Student: The target is molybdenum cofactor guanylyltransferase: MTEKSGRSYTTSHRRNHSMTMPLPPCSVLLLAGGRGQRMGGHDKGLLEWRGKPLIAHLHAVTRPITSDLIISCNRNTERYALYADHVVHDDRPDFPGPLAGIRAGLAVARHGWLLILPCDAPLVDAALLYSMRQHASAHPERPLLLRQGQQWEPLFCLIPKSLEPALERAWQDGERSPRRVFLAHEATVLQCASGDSRLANLNTPRLLEQFPT

The starting minibinder is: MLAELEEEFNALYDRMTPEEQEEVSEIFKDRMQVIEAARKEDPAAYEELIQALRQFIRALRRRLAAR

Here is the predicted structure of the unmutated complex.
Amino acid sequence: MTEKSGRSYTTSHRRNHSMTMPLPPCSVLLLAGGRGQRMGGHDKGLLEWRGKPLIAHLHAVTRPITSDLIISCNRNTERYALYADHVVHDDRPDFPGPLAGIRAGLAVARHGWLLILPCDAPLVDAALLYSMRQHASAHPERPLLLRQGQQWEPLFCLIPKSLEPALERAWQDGERSPRRVFLAHEATVLQCASGDSRLANLNTPRLLEQFPT
Amino acid sequence: MLAELEEEFNALYDRMTPEEQEEVSEIFKDRMQVIEAARKEDPAAYEELIQALRQFIRALRRRLAAR
Repeated sequence: MTEKSGRSYTTSHRRNHSMTMPLPPCSVLLLAGGRGQRMGGHDKGLLEWRGKPLIAHLHAVTRPITSDLIISCNRNTERYALYADHVVHDDRPDFPGPLAGIRAGLAVARHGWLLILPCDAPLVDAALLYSMRQHASAHPERPLLLRQGQQWEPLFCLIPKSLEPALERAWQDGERSPRRVFLAHEATVLQCASGDSRLANLNTPRLLEQFPT
Repeated sequence: MLAELEEEFNALYDRMTPEEQEEVSEIFKDRMQVIEAARKEDPAAYEELIQALRQFIRALRRRLAAR
């Protein structure tokens, strides 16, 4: 139960109202960066799947839930800017991995929560995002990680902006794993079934075969 | 102000290929829905979303100029 403002009467809250109250605002960060540019690979977020770039699928499901949509990328900035309110870069010369993009997005996030998704999971749906936000609101100030079966999914997470100083300390100490940072700060877990298609990424051969373009 | 941005978008839209038009029209529609929702309920978000819309239009203009 959130504290009520002011000196209004305090009455028993009806359970129905808690189910219909708006969830706390969140910024959304889509991770489209990486080392593909340095290794000559394609920009995964712009690969087409079912007639649209992967980032467009994530844009469609995330746009309605936030006023602060952020994309982390290192190339194709003008294309990604079409899909975001802000574009950030993680152009560290030492190849920092996904935690660098998370740092960059967290620095500009306007809301107290940052919902993070990888760009290569086009089957993310509104129900998953709602479950993540509902779970996080029940566990304030703790990061949320997803897990499917026995497998951690650390790029599907929802973190409080108040984690930023701790994330910065871990980064300065050489940490590069989002999973290790979040677990060190009492992350809660949203458990999904093994093989949940909403968490499948484009690199999975079965996703490509089961969901052709 | 919003109407002026819509006019600028329409002018750029008319210069695009059908494939570009399809992609951009969905993005623009989605942005307008979020902007309209914020107008009554979140004035600070509304102002920021208006600035983001300006950046979107600038990005479209640069993209068209580059080809």

Every structure and binding outcome here is computed rather than measured.

Take E48L, A59Q and R63V together. Binder Glu48 grazes target Arg110, binder Ala59 brushes target Glu78, Ala81 and Leu82, and binder Arg63 sits near the target's similarly charged Arg79. Does this mutant bind more tightly than its parent, the starting design?

Tutor: No, it is predicted to bind less tightly. It has no reliable modelled placement, and no single replacement can be blamed. The parent stays.

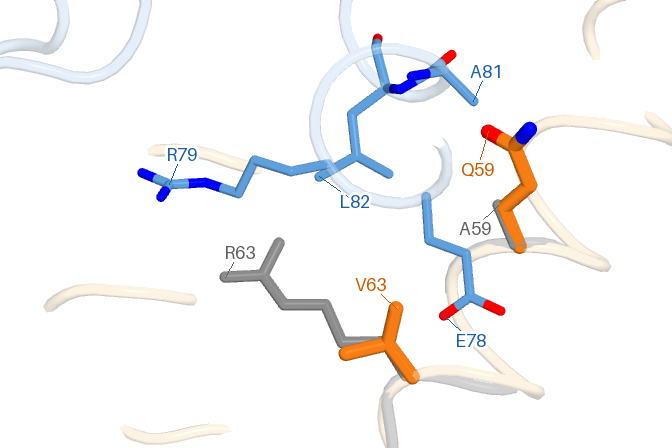
A59Q and R63V, overlaid on the parent's pose near target Glu78, Arg79 and Leu82, with old side chains gray, new ones orange and target residues blue. Dashes in these pictures mark polar contacts in a single prediction; the description keeps to bonds found in a majority of the models.

Student: Asp30, on binder helix 2, lightly touches target His59 and Arg63. What would you anticipate from D30W?

Tutor: A predicted decline, so Asp30 stays. The mutant's placement is uncertain, but tryptophan may be too bulky here.

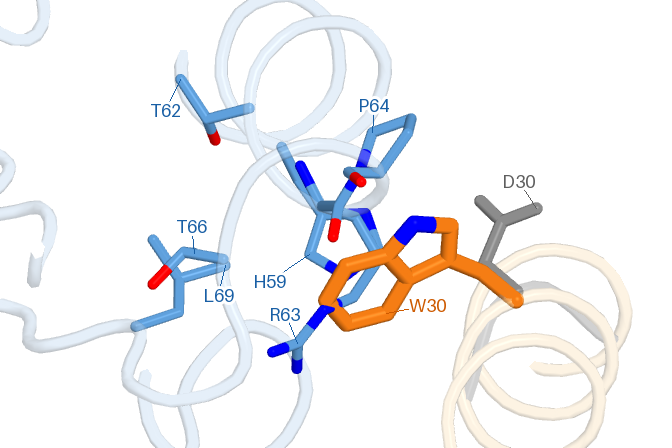
D30W, overlaid on the parent's pose near target His59, Arg63 and Pro64.

Student: Glu22, also on binder helix 2, makes no lasting target contact. How would you describe the impact of E22K?

Tutor: Strongly positive in the predictions, and this mutant becomes the parent. Lys22 has no lasting contact either, so contacts don't explain the gain. Reversing the charge might improve longer-range electrostatics.

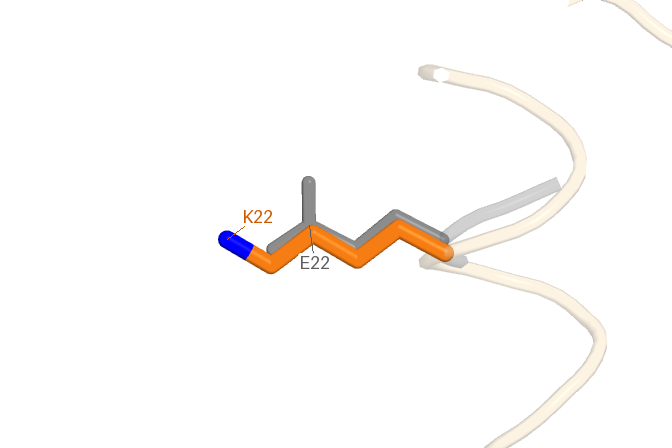
E22K, with no target residue close enough to draw.

Student: I need a binder at least as good as the parent. Leu49, on binder helix 3, rests against target Ser67. Does L49F clear that bar?

Tutor: No, it is predicted to fall short, so Leu49 stays. Phenylalanine reaches target Thr66 as well as Ser67, but other contacts rearrange: binder Arg31 loses its hydrogen bond to the backbone of target Ala84, and binder Ala52 leaves target Asp85. The larger ring may disturb the neighboring fit.

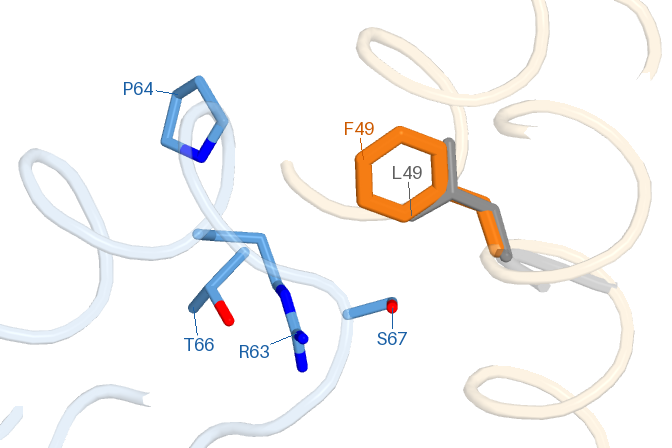
L49F near target Thr66 and Ser67, with the parent overlaid on the mutant's pose.

Student: Binder Glu23 forms a salt bridge with target Arg79 and a hydrogen bond with target Tyr83. Binder Ala59 skims the target's Leu82 region, and binder Leu60 lies against that leucine. Does the E23V, A59F, L60P mutant bind more tightly than the parent?

Tutor: No, far less tightly by prediction, and it is dropped. No dependable pose emerges. Valine cannot make glutamate's polar contacts, proline tends to break helices, and phenylalanine may crowd the site, but their effects can't be separated.

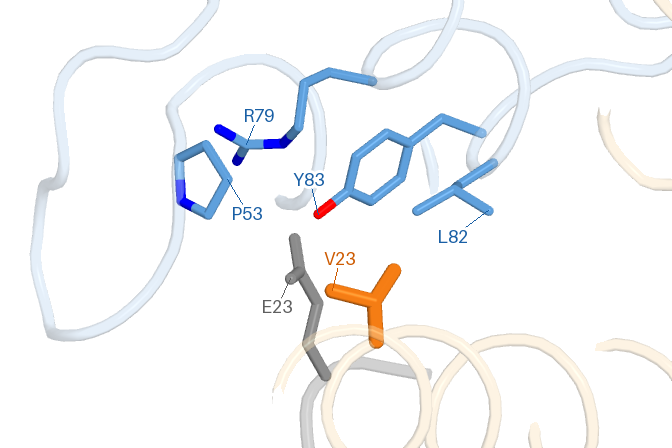
E23V near target Arg79 and Tyr83.

Student: What would you anticipate from A59L alone, where the helix 3 alanine only brushes target Glu78, Ala81 and Leu82?

Tutor: A large predicted improvement, giving a new parent. Leu59 settles against target Ala81 and Leu82. Binder Arg63 gains a hydrogen bond to the backbone of target Glu78, although binder Leu60 leaves target Leu82. Leucine probably covers a hydrophobic patch that alanine hardly reaches.

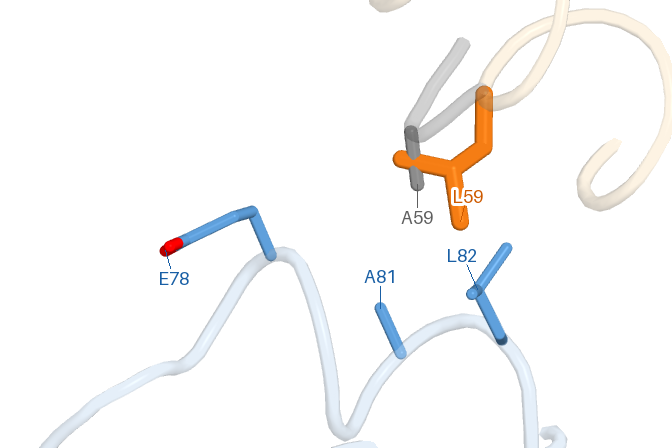
A59L near target Glu78, Ala81 and Leu82.

Student: Ile27, on binder helix 2, lies against target Leu82 and Tyr83. What is the impact of I27V?

Tutor: Negligible, the predictions suggest, and Ile27 stays. Valine keeps target Tyr83 and trades Leu82 for His59, so a smaller branched hydrophobic residue seems adequate.

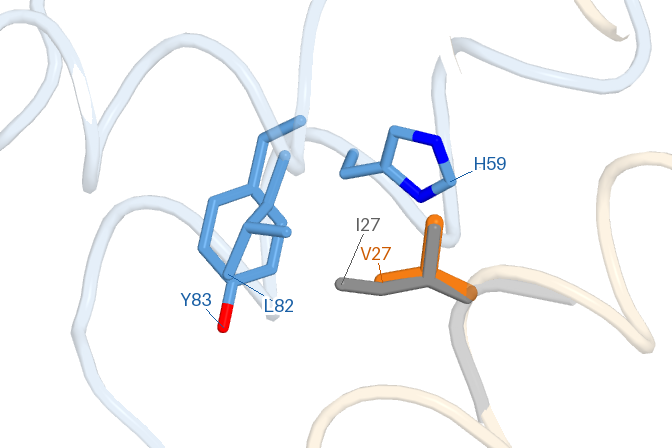
I27V near target His59, Leu82 and Tyr83.

Student: Arg31, on binder helix 2, forms a salt bridge with target Asp85 and hydrogen-bonds to the backbone of target Ala84, though it sits near the target's positive Arg63. Is R31N at least as good as the parent?

Tutor: No, it is predicted to fall far short and is discarded. Asn31 hydrogen-bonds to target Arg63 but gives up arginine's links. In this parent, those apparently outweigh any repulsion.

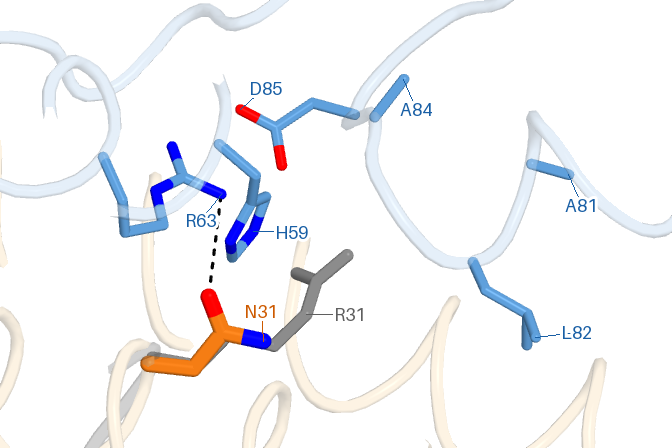
R31N near target Arg63, Ala84 and Asp85.

Student: Glu48, on binder helix 3, now hydrogen-bonds to target Ser67. Does the E48Q mutant bind more tightly?

Tutor: No, its computed binding is weaker, so Glu48 stays. Glutamine rests against target Arg110 instead, and binder Arg63 loses its bond to target Glu78. The charged carboxylate may be the better partner for the serine.

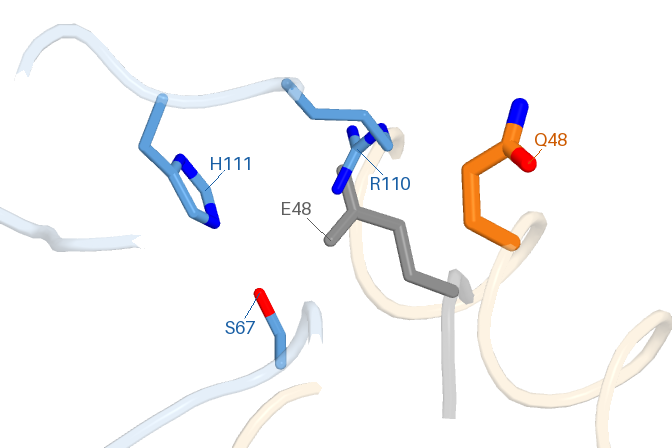
E48Q near target Ser67, Arg110 and His111.

Student: Binder Lys22 grazes target Gly51, binder Arg31 holds target Ala84 and Asp85, and binder Leu59 covers target Ala81 and Leu82. What would you expect from K22N, R31W and L59A?

Tutor: A steep predicted decline, leaving the parent in place. The binder shifts, Trp31 leans on target Arg63, and neither Asn22 nor Ala59 holds a steady contact. Losing both the salt bridge and the leucine's packing plausibly hurts, though the replacements aren't separated here.

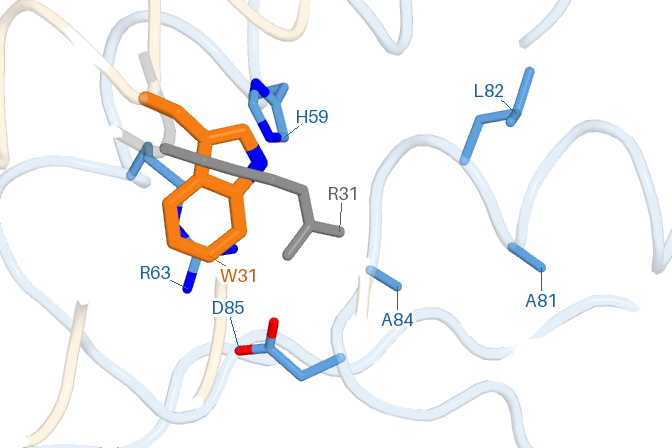
R31W near target His59, Arg63 and Asp85.

Student: Binder Asp30 now rests against target His59 and Arg63, binder Arg31 pairs with target Asp85, and Ala45 on binder helix 3 skims target Ser67. How would you describe the impact of D30W, R31V and A45G?

Tutor: Strongly negative by prediction, so none is kept. Without a trustworthy pose, I can only suggest crowding by tryptophan, a lost salt bridge or a helix loosened by glycine.

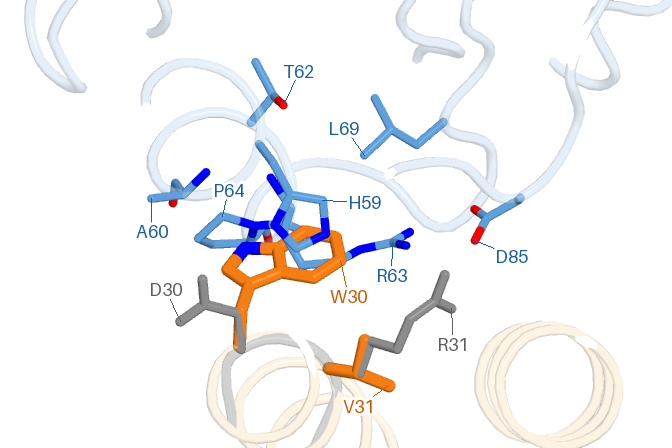
D30W and R31V, overlaid on the parent's pose near target His59, Arg63 and Asp85.

Student: Binder Asp30 and Arg31 have those same partners, while binder Arg63 touches target Leu82 and bonds to the backbone of target Glu78. Does the D30E, R31E, R63P mutant at least match the parent?

Tutor: No, its predicted binding falls far short, and the parent stays. Its placement is unresolved. Glu31 could repel target Asp85, and proline could distort helix 3, but both are inferences.

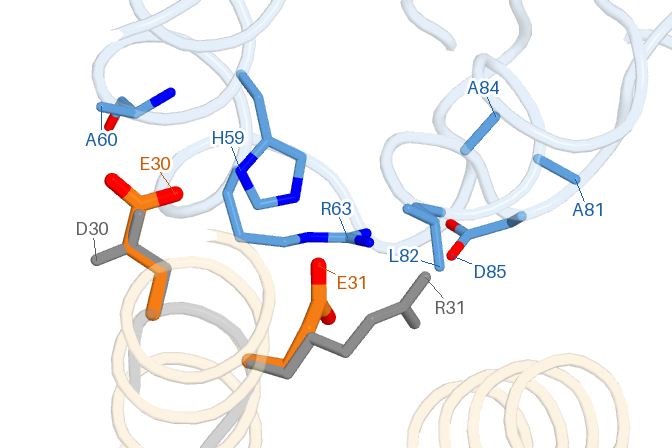
R31E and D30E, overlaid on the parent's pose near target His59, Arg63 and Asp85.

Student: On binder helix 2, Met32 has no lasting target contact, and Val34 touches target Arg63 and Pro64. On helix 3, Ala52 meets target Asp85. Does the M32T, V34A, A52G mutant bind more tightly?

Tutor: Yes, it is predicted to, and it becomes the parent. Thr32 makes no steady contact, Ala34 keeps target Arg63, and Gly52 only grazes target Asp85. Elsewhere, binder Lys22 and Arg31 gain hydrogen bonds to the backbones of target Gly51 and Leu82, respectively, and binder Asp30 reaches target Ala60. Smaller side chains may let the helices seat better, but the credit belongs to the set.

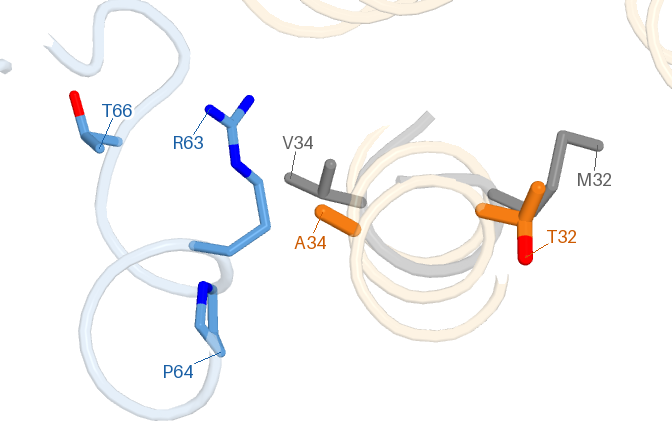
V34A and M32T, shown with target Arg63, Pro64 and Thr66.

Student: In this parent, binder Arg31 pairs with target Asp85 and bonds to the backbones of target Leu82 and Ala84. What would you anticipate from R31N now?

Tutor: Essentially no predicted change, and Arg31 stays. Asn31 again hydrogen-bonds to target Arg63, which binder Asp30 now also touches. The same replacement is costly in the earlier parent, so perhaps the altered seating makes arginine less necessary.

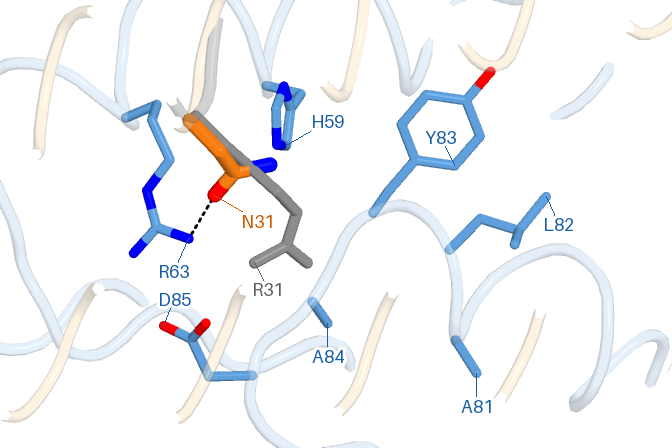
R31N near target Arg63, Leu82, Ala84 and Asp85.

Student: Binder Leu59 covers target Ala81 and Leu82. How would you describe the impact of L59V?

Tutor: Negligible in the predictions, so Leu59 stays. Valine reaches only target Ala81, but binder Leu60 picks up target Leu82, and binder Glu26 forms a salt bridge with target Lys52. These may offset the losses, which include binder Gln55's bond to the backbone of target Asp85.

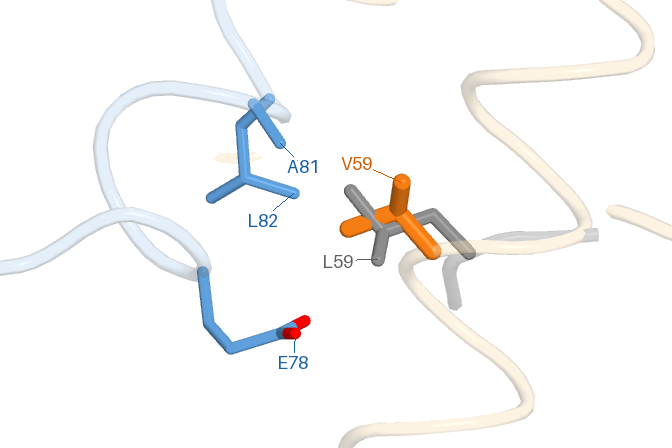
L59V near target Glu78, Ala81 and Leu82.

Student: Which design is best overall?

Tutor: The one carrying E22K, M32T, V34A, A52G and A59L, with a confidently modelled interface and far better predicted binding than the start: MLAELEEEFNALYDRMTPEEQKEVSEIFKDRTQAIEAARKEDPAAYEELIQGLRQFIRLLRRRLAAR

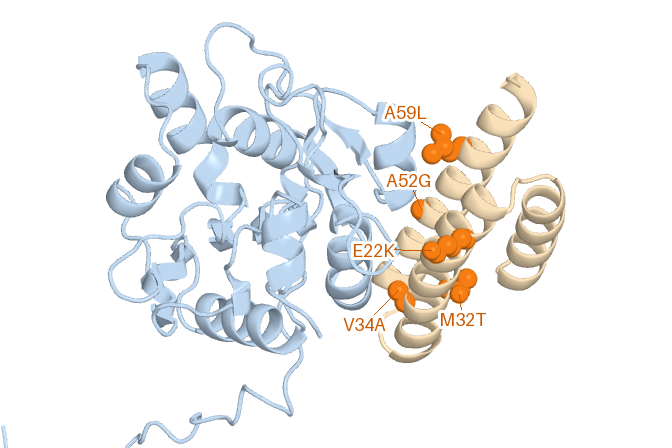
The final complex, with the target pale blue, the binder pale orange and side chains that differ from the start as orange spheres.

Student: What does this target want from a binder?

Tutor: The predictions favor hydrophobic cover over target Ala81, Leu82 and Tyr83, supplied by the binder's Phe56, isoleucine or valine at 27, and leucine or valine at 59. Polar links surround that patch: binder Glu23 to target Arg79 and Tyr83, binder Asp30 to target His59, and binder Glu48 to target Ser67 and His111. Arginine at binder position 31 engages target Asp85, with asparagine matching it only in the later parent. The predictions also favor lysine at binder position 22 and, as a set, smaller residues at 32, 34 and 52.

They disfavor tryptophan at binder position 30, phenylalanine at 49 and glutamine at 48. Prolines in helix 3 also look worth avoiding, though they appear only alongside other replacements.